Designing a nanobody against a SocA-like Panacea domain protein

The target is the antitoxin SocA-like Panacea domain-containing protein from Pseudidiomarina marina, or possibly one domain of it: MGLIMLSNDVFAKALLQRAESKHISVDNLKLQKLTYYCQGYHLAIYKEPAFDGEICAWEHGPVVSELYNTYRGFGSTCIISQADTDYFSEISESVQHIVDWVLETYGRVGSWTLRNKTHQERPWLSHYDSETCKADNRVITHTELQSFFKENLVAAQDSYLAALLDSVESEAIDVPEHIQNEDQFYAWIMDDSQS

The starting binder is a nanobody (VHH) of 121 residues: QVQLVESGGGSVQAGGSLRLSCAASGYTSGLLAKAWFRQAPGKGDERVAVIMPSSGSPNYADSVKGRFTISQDNAKNTVYLQMNSLKPEDTALYYCASIRPLGGRRIRFNWGQGTQVTVSS

Backbone model:
């Protein structure tokens, strides 16, 4: 199931490669935050994740644990992209659009500034106990991400993101309410009287 | 989003065979259906075949039953249409689609650009 979806590893390599081409420095902390913003906006606009993998609420904000571990060897230093393949061309156009927007919007913001920004956002905050000063290290669900980033998308009034959303929404089709099972759905899809 | 690229079209004499491929990239998990459509000159779009990604169960338009076979290779994210016993009336632009849920009762089609099939008598 997850093997068909874009892996978090390929996604991260594509993001890092694109950041390097834009002269944007990315350490492991920033990588995690940029990845979080990419997933959130992609879910809000396209109603699907940009990559496989779970985002968890850690002490220093949202993290994809497998991805964090992959790049832990760099410590706090900037990750050096090893571009032996054009990873950015391997991701879908929708993910490319979101990666570019996130890099242009947040890419030059400092890692700790981004970390602090995520601590003011509902996806992380709903996993934080102010009395113990601890995040619960649990998964931030796709529903939590999609809900917040849809609100954030509307509030930002960004014309580019709005255009992406309008494109997706204008192509939605409503399945008639009488279609209740797979057999009915497949018959409905094959019915030439549909649009 | 899923991006779809068709290949395998061309010209063939009546009675011949062709195999179309539709390669998918991007997020392919959770699709409701994968399908082939065609558009003949001067005619509207016709649904040709659909396949259920999880079970591989196919469905066909009456005009192609017994001659066309839809199949999938999930490891390669590719859908195929084997077309046998081709007739001049099969001449069309063939294009594939993937169908995904958007939540609630809403769905979205993602379309390929198509590959031309021409069957001469």

The site combines a hydrophobic surface near the target's C-terminus (I173, F185, Y186, W188, I189 and M190) with acidic residues such as E48, E169 and E171. At the start, the binder's CDR1 and CDR2 loops meet around the target's Y186, while CDR3 pairs arginines with those glutamates and hydrogen-bonds to the backbone of I173 and V175.

Numbering is sequential along each chain and follows no antibody scheme. All structures and binding effects described here are predicted by computation, and none has been measured. Each step starts from the current lead, the best design so far, and is judged against it.

Step 1. The binder's CDR3 takes the swap F109→Y, and the predicted effect is positive. Both rings rest against the target's I173, so tyrosine preserves the hydrophobic contact while adding a hydroxyl. That polar tip may suit a partly exposed position, although no new contact explains the gain. This variant becomes the current lead.

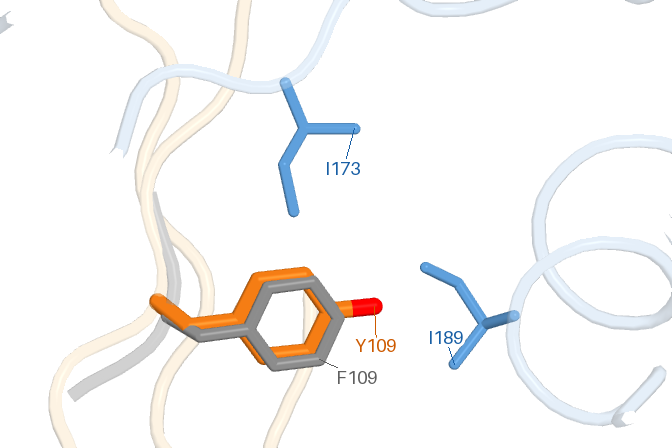
F109→Y beside the target's I173 and I189, with the old side chain in gray, the new one in orange and target residues in blue. Throughout, dashed lines are the polar contacts of just the one model drawn; the description keeps to bonds found in a majority of the models.

Step 2. G104→T, also in CDR3, leaves predicted binding about the same. Neither glycine nor the bulkier threonine holds a lasting contact with the target. Next door, the binder's R105 loses its packing against the target's E177 and a hydrogen bond to the V175 backbone, at no evident net cost. The swap is set aside.

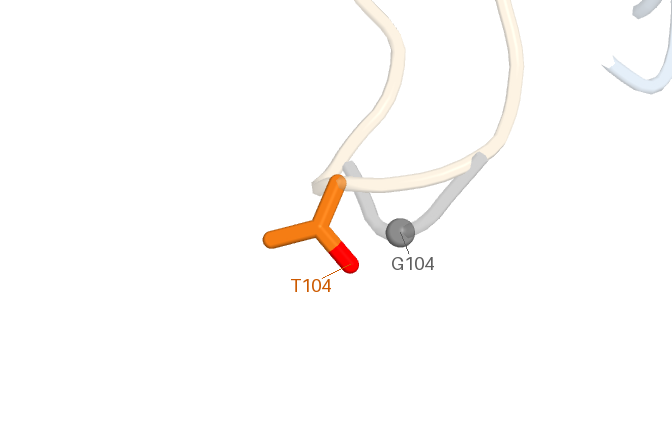
G104→T, with the old binder laid onto the new pose and no target residue near enough to draw.

Step 3. In CDR1, Y27→R has a neutral predicted effect. Tyrosine lies against the target's E48 and P49, whereas arginine reaches Q96 and hydrogen-bonds to the backbone of S89. One set of contacts seems to replace another of similar worth, and the current lead keeps Y27.

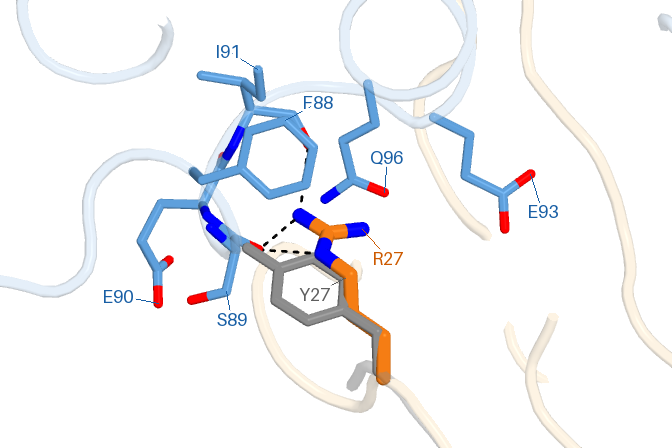
Y27→R with the target's F88, S89, E90, I91, E93 and Q96.

Step 4. Four swaps come together: L32→V in CDR1, M52→L and P53→T in CDR2, and L102→I in CDR3. The predicted effect is negative. In the current lead, L32 sits against the target's F185, M52 against Y186, and L102 against K47 and A172, while P53 only grazes Y186. The variant cannot be placed reliably, so its contacts are unknown. Valine, threonine and isoleucine branch close to the backbone and may alter how the loops fit, but no single swap can be blamed. All four are dropped.

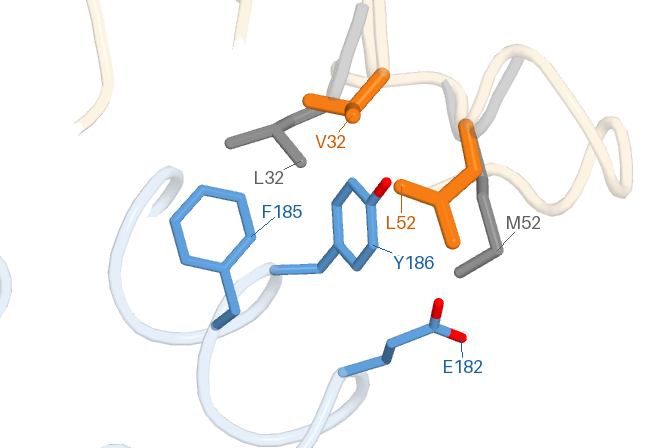
M52→L and L32→V near the target's E182, F185 and Y186, with the variant laid onto the earlier pose.

Step 5. CDR3 receives P101→R, G103→T, G104→T and R108→A, with a positive predicted effect. The pose shifts. Where P101 only brushes the target's K47, R101 lies against G2 and S92 and hydrogen-bonds to the G2 backbone. The two glycines, which have no stable contacts, give way to threonines that do. T103 packs against the target's Y46, E48 and S94 and hydrogen-bonds to E48, while T104 meets L3, I4 and M5 and bonds to E48 through its own backbone.

A108 gives up the salt bridge to the target's E171, but the binder's R100 now pairs with both E171 and E93. R105 loses the same contacts as in step 2. The loop's broader grip plausibly explains the gain, and since G104→T alone is neutral, any benefit from it appears to depend on the other swaps. All four enter the current lead.

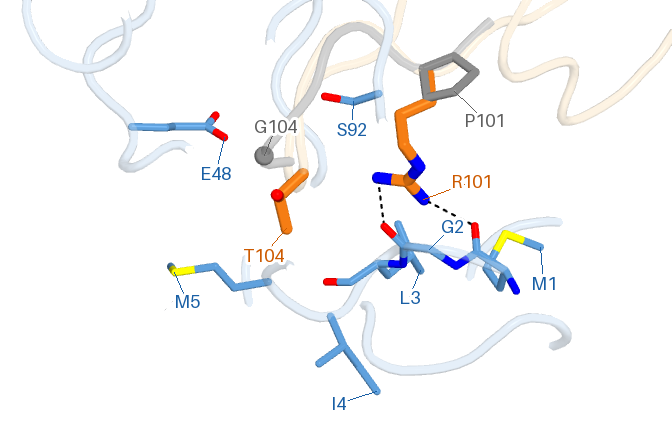
G104→T and P101→R with the target's M1 to M5, E48 and S92, the old binder laid onto the new pose.

Step 6. For G30→S in CDR1, the predicted effect is positive. Glycine has no regular partner, while serine, small and polar, hydrogen-bonds to the backbone of the target's I91. Elsewhere, the binder's L102 trades contact with the target's E93 for the hydrophobic V168, and L32 and A33 lose their contacts with Y186. The new bond, the better-matched leucine contact or both may be responsible. S30 is carried forward.

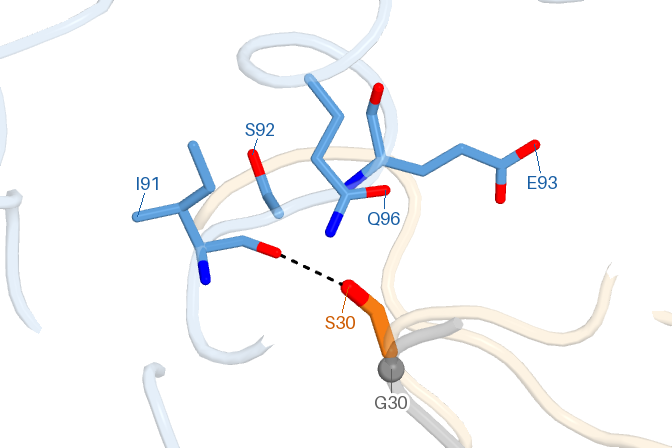
G30→S beside the target's I91, S92, E93 and Q96.

Step 7. S57→E in CDR2 makes no appreciable difference to predicted binding. Serine just skims the target's Y186, and glutamate finds no lasting partner, although the binder's L32 regains its backbone hydrogen bond to Y186. Position 57 probably lies far enough out to tolerate a negative charge, even against an acidic target. The current lead is unchanged.

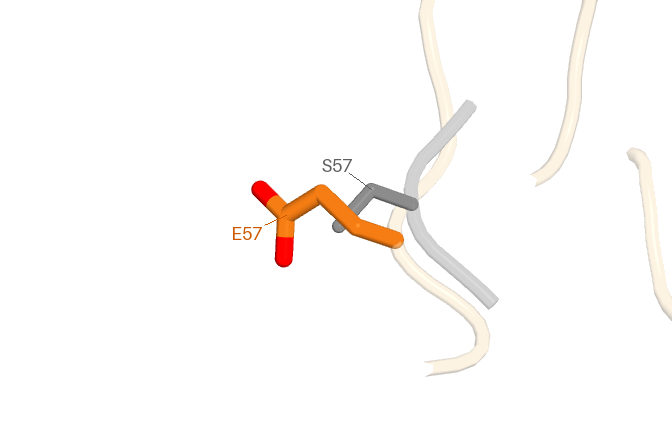
S57→E, with no target residue close enough to be drawn.

Step 8. Back in CDR1, Y27→T is neutral in the prediction. By now Y27 has no persistent contact with the target, and threonine makes none either. The bond from the binder's L32 to the target's Y186 returns, again without a net benefit. Together with step 3, this suggests that position 27 contributes little, and tyrosine stays.

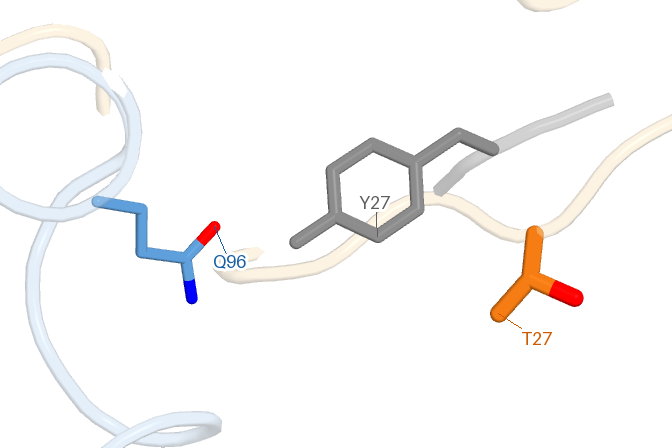
Y27→T with the target's Q96.

Step 9. S30→Y and L32→I in CDR1 are combined with S57→Y in CDR2 and A108→P in CDR3, and the predicted effect is strongly negative. Beforehand, S30 bonds to the target's I91 backbone, L32 touches F185, S57 grazes Y186 and A108 rests against E171. Afterwards, no dependable pose emerges. Tyrosine may be too large for serine's place at 30, or proline may distort the backbone beside the binder's I107, which pairs with the target's I173. These possibilities cannot be separated, and the set is discarded.

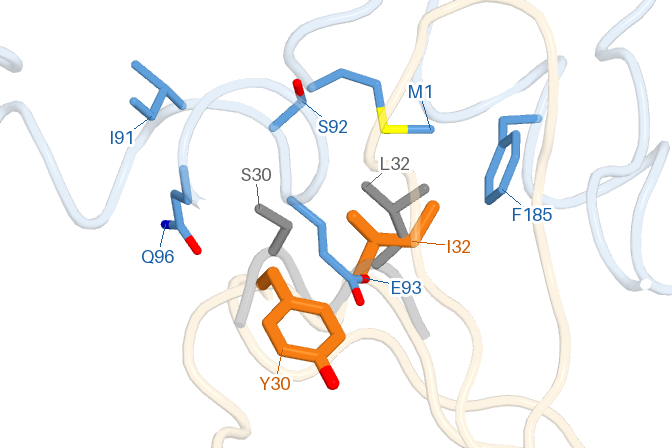
S30→Y and L32→I near the target's M1, I91 to E93, Q96 and F185, with the variant laid onto the earlier pose.

Step 10. The single CDR3 swap L102→T has a negative predicted effect. Both residues hydrogen-bond through their backbone to the target's S94, but only leucine reaches V168 and A172. Other contacts rearrange too: the binder's R100 switches its salt bridge from E171 to E169, T103 shifts its packing from E48 to S94, N59 loses M190 and S30 gains S92. The simplest reading is that threonine is too short and polar to cover the hydrophobic patch. The current lead retains L102.

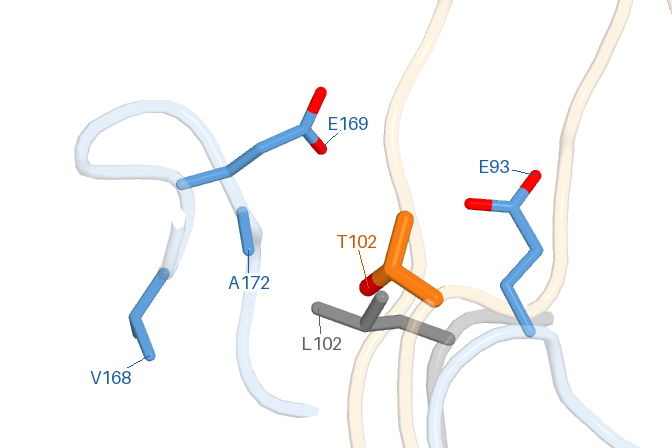
L102→T with the target's E93, V168, E169 and A172.

Step 11. N59→I in CDR2 joins T104→M, R105→V and R106→V in CDR3, for a large negative predicted effect. In the current lead, N59 contacts the target's Y186 and M190, and T104 contacts L3 and I4. R105 hydrogen-bonds to the target backbone at L3, V175, P176 and I179. R106 forms a salt bridge with E48, bonds to the Y46 backbone and lies along A172 to D174. The variant has no trustworthy pose to compare. Valine lacks arginine's reach, charge and side-chain hydrogen-bond donors, which makes those two swaps plausible but unproven causes. Nothing is kept.

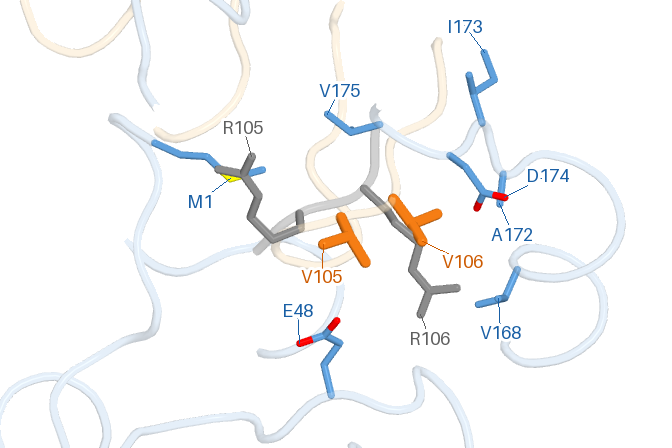
R106→V and R105→V with the target's M1, E48, V168 and A172 to V175.

Step 12. With R101→T in CDR3, the predicted effect is negative. Arginine touches the target's G2 and S92, hydrogen-bonds to the E90 backbone and pairs backbone to backbone with E93. Threonine retains only the G2 contact. The binder gains a hydrogen bond from T104 to the target's E48 and a salt bridge from R106 to D174, but these apparently do not compensate. Because the swap stands alone, it supports a real role for the long side chain at 101 in the model, and R101 remains.

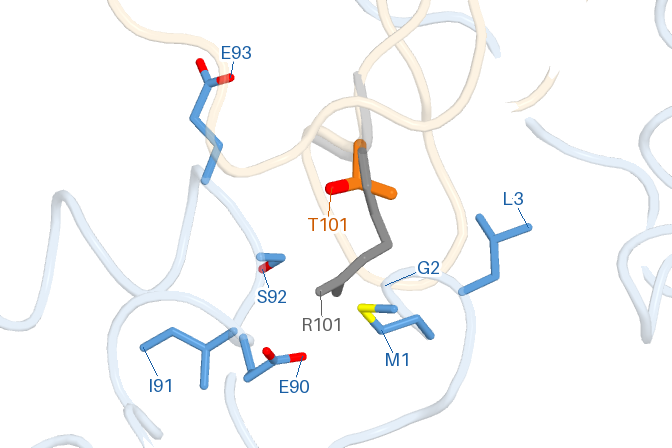
R101→T with the target's M1 to L3 and E90 to E93.

Step 13. Tried by itself, N59→I in CDR2 leaves predicted binding essentially level. Isoleucine keeps the packing against the target's Y186 and M190, while the backbone hydrogen bond to Y186 disappears. Packing seems sufficient here, which points to the CDR3 swaps, alone or in combination with this one, as the source of the loss in step 11. The current lead keeps N59.

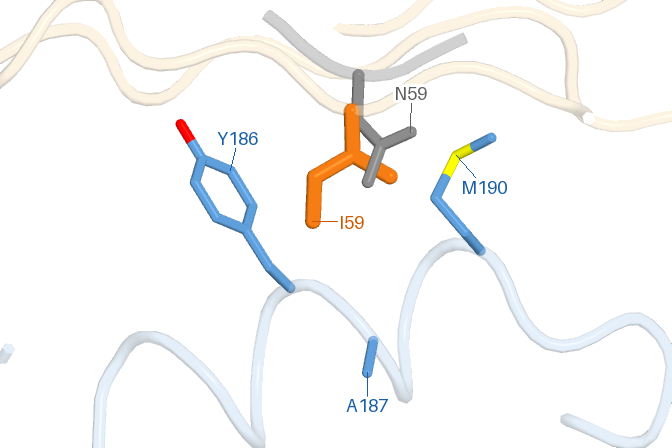
N59→I beside the target's Y186, A187 and M190.

Step 14. M52→I and S57→Q in CDR2 accompany R100→V and R106→F in CDR3, and the predicted effect is sharply negative. Before the swaps, M52 leans on the target's Y186 and S57 scarcely reaches it, while R100 forms salt bridges with E93 and E171 and R106 with E48. The variant's placement is too uncertain to read contacts from. Removing two positive charges from an acidic site is a likely cause, though the CDR2 swaps may contribute. None is adopted.

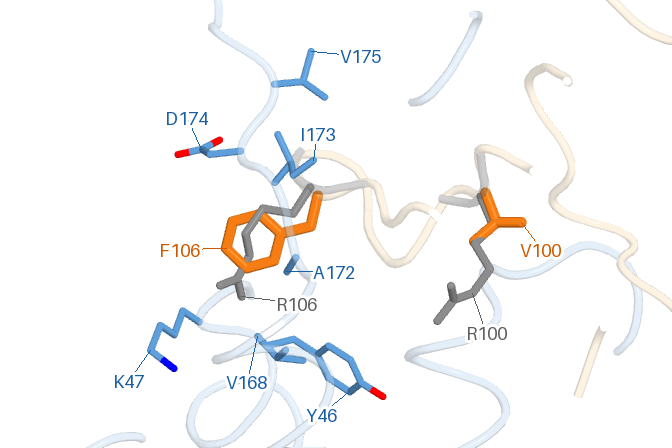
R106→F and R100→V with the target's Y46, K47, V168 and A172 to V175.

Step 15. CDR1 takes S29→G and L32→I while CDR3 takes T103→S and T104→S, giving a strongly negative predicted effect. Position 29 loses a faint contact with the target's Q96, and I32 still meets F185. Both new serines hydrogen-bond to the target's E48, but the threonines' packing is gone, against Y46 and E48 at 103 and against L3 and I4 at 104. The binder's L102 also loses V168, and R106 loses I173 and trades its E48 salt bridge for one with D174. Threonine's extra methyl group may help seat the whole loop, although no swap is isolated here. The current lead stands.

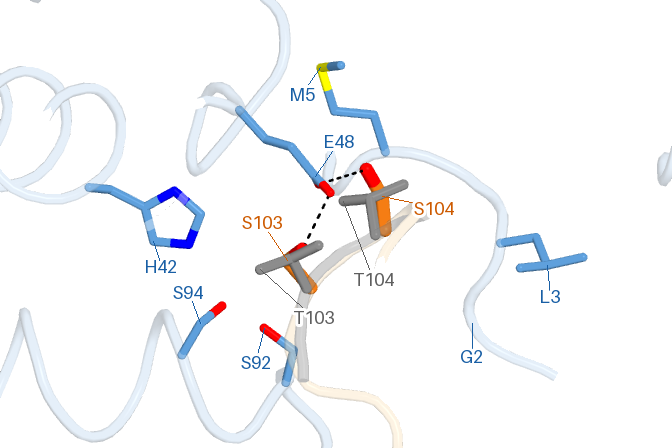
T104→S and T103→S with the target's G2, L3, M5, H42, E48, S92 and S94.

The best design overall is the lead from step 6, carrying G30→S, P101→R, G103→T, G104→T, R108→A and F109→Y. Its predicted binding is far better than that of the start, and its interface is modelled with moderate confidence.

Its sequence is: QVQLVESGGGSVQAGGSLRLSCAASGYTSSLLAKAWFRQAPGKGDERVAVIMPSSGSPNYADSVKGRFTISQDNAKNTVYLQMNSLKPEDTALYYCASIRRLTTRRIAYNWGQGTQVTVSS

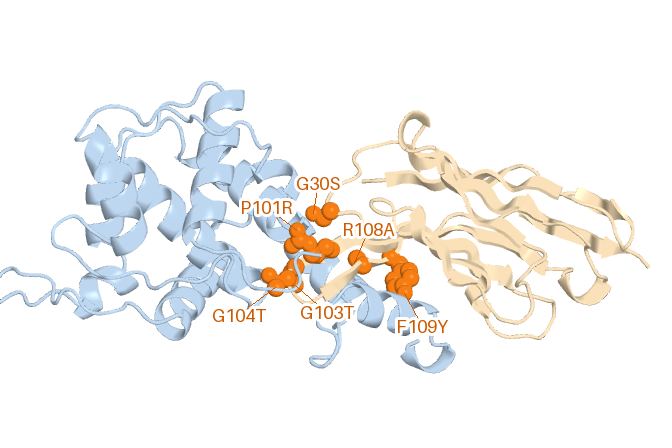
The whole final complex, with the target in pale blue, the binder in pale orange and side chains that differ from the start as orange spheres.

Against this target, the predictions favor a binder whose CDR3 carries most of the interface and combines positive charge with close packing. Single swaps support a long arginine at 101, leucine at 102 against the target's V168 and A172, tyrosine at 109 against I173, and serine at CDR1 position 30 beside the I91 backbone. Grouped swaps suggest, less directly, keeping R100 and R106 for the target's glutamates, R105 for its backbone, and threonines at 103 and 104 for packing, with alanine accommodated at 108.

The modelled interface also uses the binder's hydrophobic L32, V50, M52, I99 and I107, along with framework R47, to cover the target's C-terminal surface. Binder positions 27, 57 and 59 tolerate the single swaps tried but gain nothing from them. The predictions disfavor shortening 101 or 102 to threonine, and disfavor combinations that replace CDR3 arginines with valine or phenylalanine, trim the threonines to serine, or bring bulk to 30 and proline to 108. Even conservative swaps deserve caution in groups, since every set that alters L32 fares worse in the prediction, though its own share is unknown.